User: An arginine flanked by a phenylalanine sits on a helix of D,D-heptose 1,7-bisphosphate phosphatase, at the site facing this nanobody. How do the two proteins meet?

Target: MKEAAVKLLILDRDGVINEDRPDFVKSPDEWLPIPGSLEAVSELSRAGYLLVVATNQSAIGRGIFDMATLNAIHAKLHRSVAESGGHIDAIFFCPHAPDAGCACRKPLPGMVLDIAKRFHVAPADCLMVGDSLRDLQAVSAVGGKPLLVRTGNGAKTEAKGDLPAGTQVFDNLAAVAQWLLHRPHPDAPARDAA

Starting nanobody: QVQLQESGGGLVQAGDSLRLSCAASGRTLSTYSMGWFRQAPGKEREFVAASGIYTYYADSVKGRFTISRNNAKNTVYLQMNSLKPEDTAVYYCVAVTAMIIGGLPRRGFYDYWGQGTQVTVSS

Expert: Every structure and outcome here is a computed prediction; none is measured. Numbering runs sequentially along each chain, without an antibody scheme. That arginine, target Arg118, meets binder Ile100, Phe109 and Asp111 in CDR3. The same loop pairs its backbone with a target strand at Ile91 and Phe93, while CDR2 rests against target His78 and His87.

User: Explain briefly how Y54I changes binding.

Expert: Predicted binding stays about the same, so the start remains the incumbent, the best design so far. Binder Tyr54 lies against target His87, whereas isoleucine meets His78. Binder Gly103 gains a backbone hydrogen bond to target Asp89, but binder Leu104 loses target Asp89 and Phe119, perhaps an even trade.

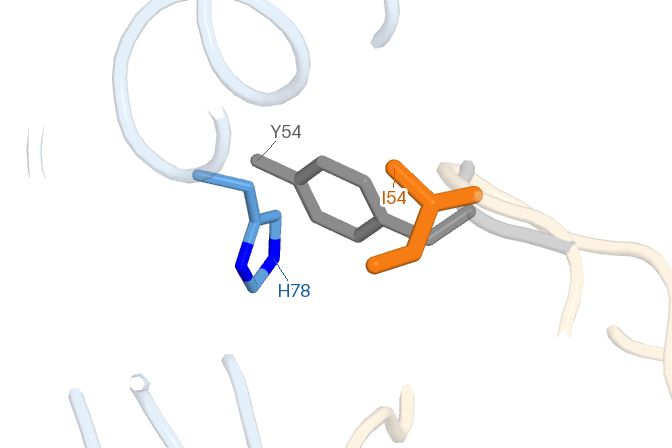
Y54I near target His78, with the old side chain gray, the new one orange and the target blue. Dashes in these pictures mark polar contacts in a single prediction; the text goes by what most predictions agree on, which may be fewer bonds.

User: True or false: Y54G strengthens binding.

Expert: True, predicted binding improves, and Y54G is carried forward. Glycine gives up target His87 and finds no steady partner, so contacts don't explain the gain.

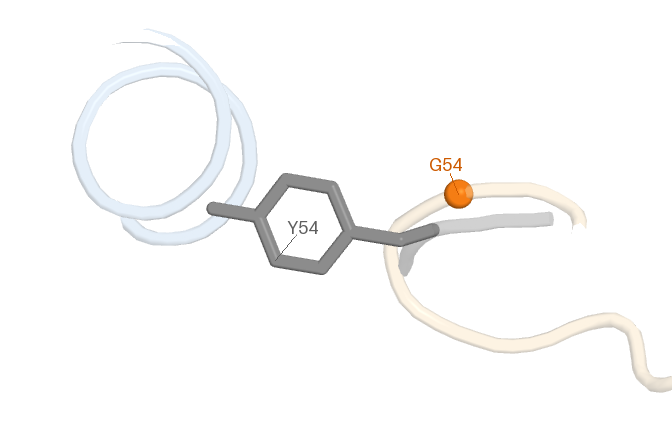
Y54G, with no target residue close enough to draw.

User: Is M99Y favourable or unfavourable?

Expert: Strongly unfavourable, as modelled. Binder Met99 makes a backbone hydrogen bond with target Phe93 and leans on Pro95. The variant has no reliable placement; a rigid ring may not fit where methionine can bend.

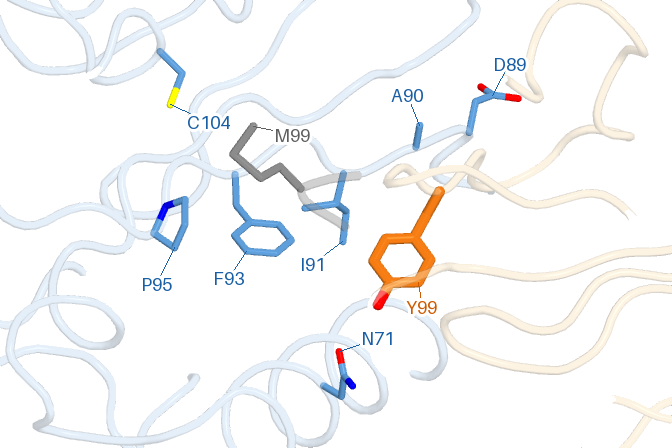
M99Y overlaid near target Ile91, Phe93 and Pro95.

User: How does D111V change binding?

Expert: It sharply erodes predicted binding and leaves the pose uncertain. Binder Asp111 forms a salt bridge with target Arg118, which uncharged valine cannot make, a likely cause of the loss.

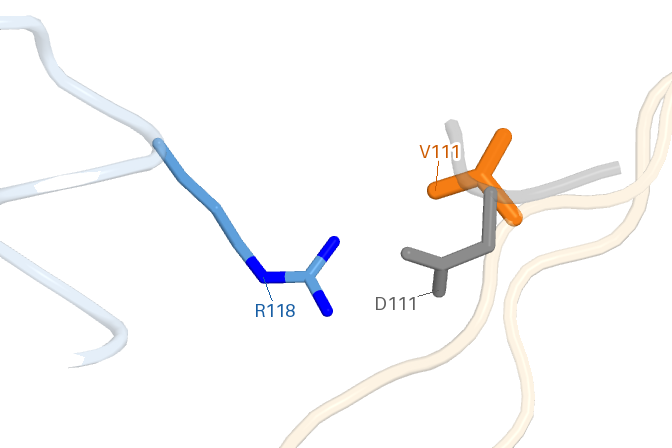
D111V overlaid near target Arg118.

User: True or false: M99R strengthens binding.

Expert: False; predicted binding gets far weaker, with no dependable pose. Arginine is flexible like methionine, but its charge probably suits the nonpolar contact with target Pro95 poorly.

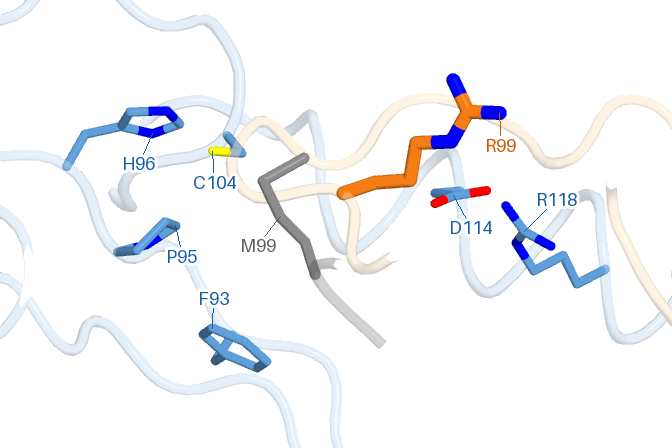
M99R overlaid near target Phe93, Pro95 and Arg118.

User: State whether I53L is favourable or unfavourable.

Expert: Favourable in the prediction, so I53L joins Y54G in the incumbent. Binder Ile53 rests on target His78. Leucine keeps that contact, adds a backbone hydrogen bond to it and reaches target Ile88 and Ile91. Branching farther from the backbone seems to suit this hydrophobic patch.

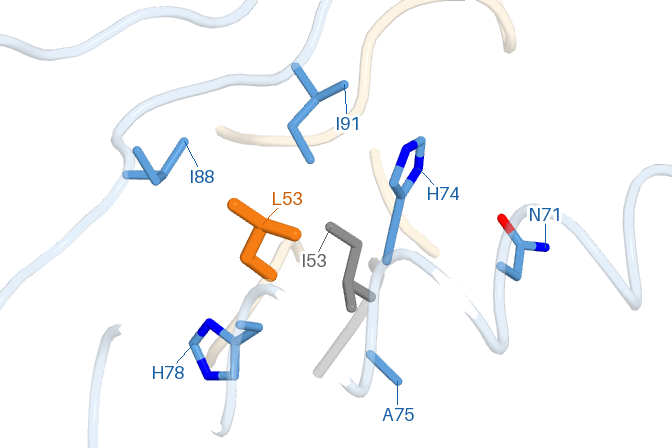
I53L among target His78, Ile88 and Ile91.

User: What does M99Y do on this incumbent?

Expert: It again greatly weakens predicted binding. Methionine's contacts with target Phe93 and Pro95 give way to an unresolved pose, suggesting that the CDR2 edit does nothing to accommodate the ring.

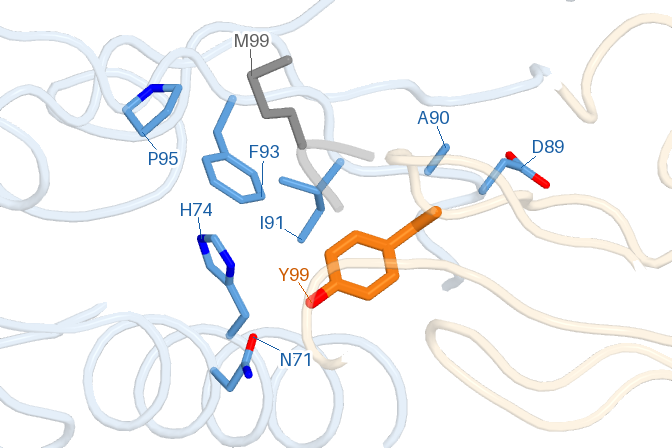
M99Y overlaid near target His74, Phe93 and Pro95.

User: True or false: G54E strengthens binding.

Expert: False; modelled binding is far weaker and the placement unclear. Binder Gly54 only grazes target His78. Since tyrosine and isoleucine both fit in earlier designs, charge is a likelier problem than size.

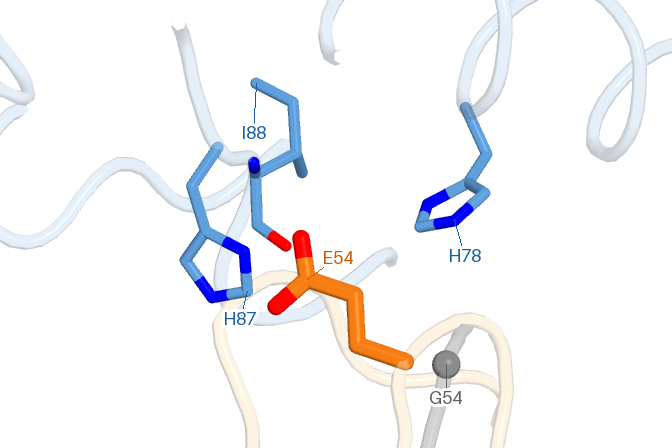
G54E overlaid near target His78, His87 and Ile88.

User: Is R106K favourable or unfavourable?

Expert: It is predicted to be very unfavourable, with no settled pose. Binder Arg106, in CDR3, lies against target His120 and hydrogen-bonds to it. Lysine keeps the charge, so arginine's reach or flat guanidinium group may be what matters.

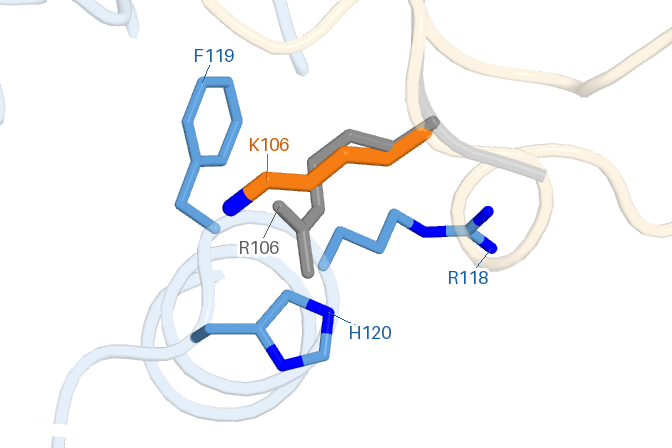
R106K overlaid near target Arg118, Phe119 and His120.

User: Explain briefly how R106Q changes binding.

Expert: Computed binding falls steeply, and the pose becomes unreliable. Glutamine can hydrogen-bond, but it is shorter and neutral, and may not reproduce arginine's fit against target His120.

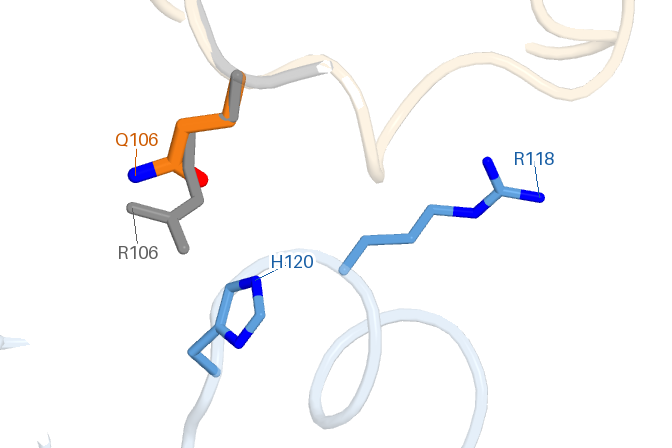
R106Q overlaid near target Arg118 and His120.

User: True or false: I101V strengthens binding.

Expert: False; binding is expected to be much weaker. Binder Ile101 pairs its backbone with target Ile91 and presses against Phe93. Valine is just one carbon smaller yet yields no convincing pose, which suggests that this packing needs the full side chain.

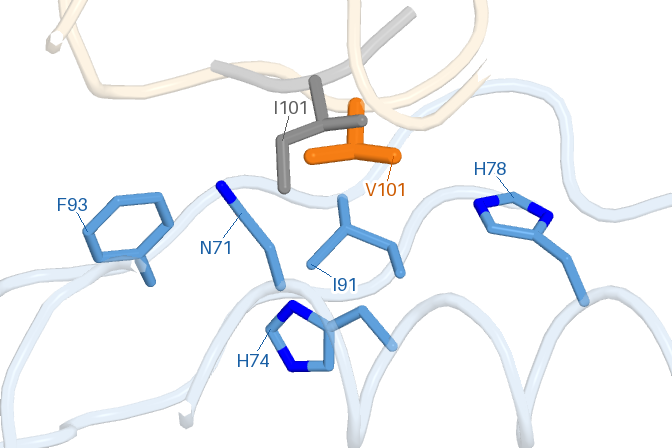
I101V near target His74, Ile91 and Phe93.

User: State whether R106S is favourable or unfavourable.

Expert: Highly unfavourable by prediction, with the placement in doubt. Serine is probably too short to replace arginine's hydrogen bond and packing with target His120.

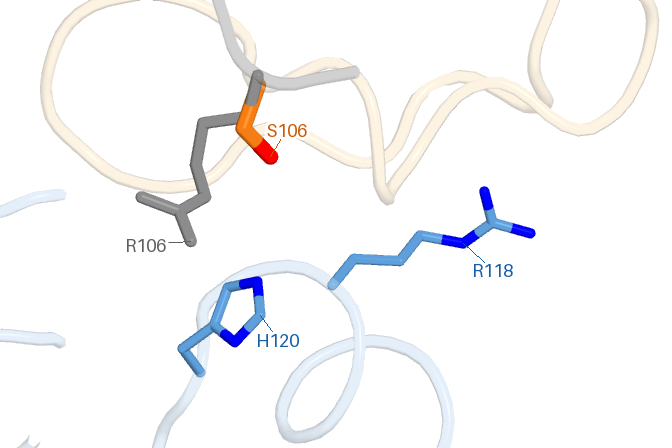
R106S overlaid near target Arg118 and His120.

User: How does G103R change binding?

Expert: It severely erodes modelled binding, and no clear pose emerges. Binder Gly103 brushes target Asp89. Although arginine offers an opposite charge, CDR3 may need glycine's small size or backbone freedom here.

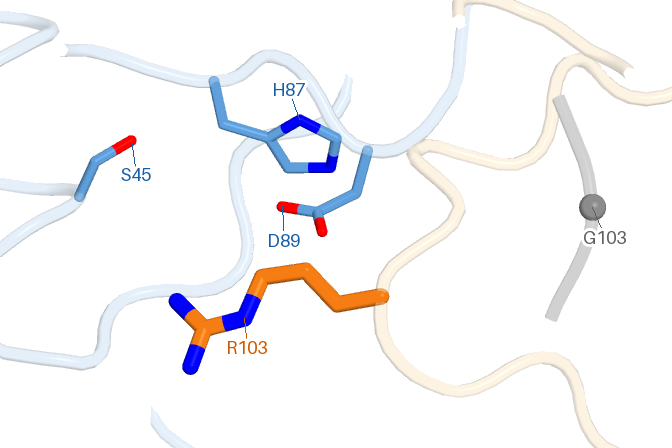
G103R overlaid near target His87 and Asp89.

User: True or false: V96L strengthens binding.

Expert: False; predicted binding is far weaker, without a trustworthy pose. Binder Val96 hardly meets target Arg118, so contacts explain little. Leucine might crowd the base of CDR3.

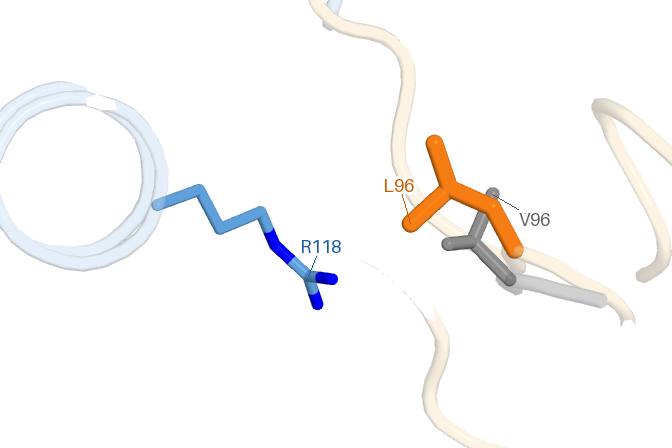
V96L overlaid near target Arg118.

User: Is G102Q favourable or unfavourable?

Expert: Strongly unfavourable, as computed. Binder Gly102, in CDR3, skims target Asp89, and the glutamine variant cannot be placed reliably. So faint a contact doesn't account for the loss.

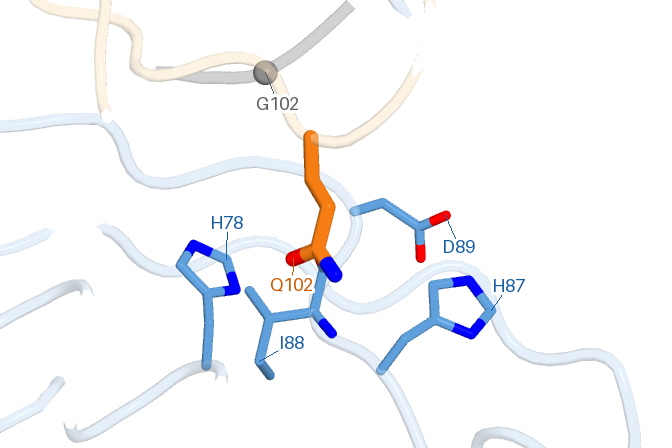
G102Q near target His87, Ile88 and Asp89.

User: Explain briefly how I100Y changes binding.

Expert: Predicted binding drops a long way, leaving the pose undefined. Binder Ile100 nestles against target Phe92 and Arg118, where a larger ring with a polar tip may not fit.

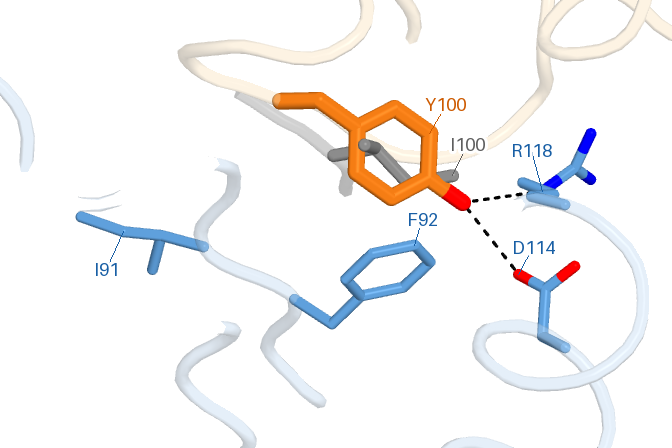
I100Y near target Phe92, Asp114 and Arg118.

User: True or false: G102L strengthens binding.

Expert: True, predicted binding improves greatly, and this variant becomes the incumbent. Where glycine skims target Asp89, leucine lightly touches both Asp89 and Ala90. Elsewhere, binder Gly103 gains a backbone hydrogen bond with target Asp89, binder Ile101 meets target His74, and binder Leu29 meets target Pro95, while binder Leu104 leaves target Phe119. Leucine may help by reseating the loop. Given glutamine's result, bulk alone is an unlikely explanation.

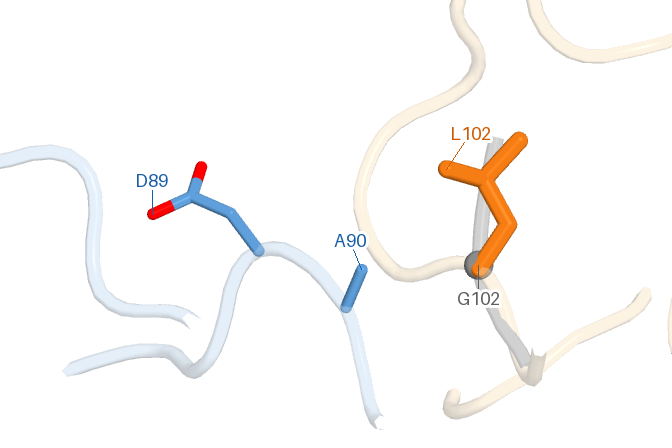
G102L beside target Asp89 and Ala90.

User: Which design is best overall?

Expert: The one carrying I53L, Y54G and G102L, which has a confidently modelled interface and is predicted to bind far better than the start.

Final nanobody: QVQLQESGGGLVQAGDSLRLSCAASGRTLSTYSMGWFRQAPGKEREFVAASGLGTYYADSVKGRFTISRNNAKNTVYLQMNSLKPEDTAVYYCVAVTAMIILGLPRRGFYDYWGQGTQVTVSS

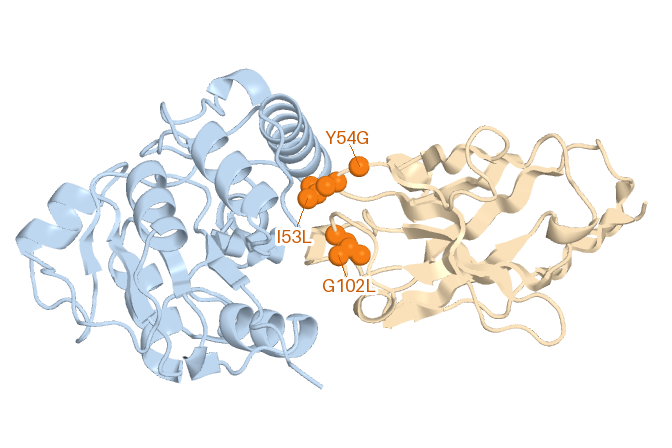
The final complex, with the target pale blue, the binder pale orange and side chains differing from the start as orange spheres.

User: What does this target want from a binder?

Expert: The predictions favour a CDR3 that pairs with the target's strand, with the backbones of binder Met99, Ile101 and Gly103 bonding to target Phe93, Ile91 and Asp89 respectively. Along that binder stretch they prefer nonpolar side chains of particular shapes: flexible methionine at 99, isoleucine at 100 and 101, and leucine at 102, followed by glycine. They also favour an acid at binder position 111 for target Arg118, and arginine at binder position 106, which ends up against target Phe119. Binder Phe109 covers both those target residues, though no variant tests it. In CDR2, leucine at 53 and glycine at 54 fare best.

The predictions argue against tyrosine at binder positions 99 and 100, arginine at 99 and 103, glutamate at 54 and glutamine at 102. Even the conservative edits V96L, I101V and R106K carry large predicted costs, so side-chain shape appears to matter as well as chemical class.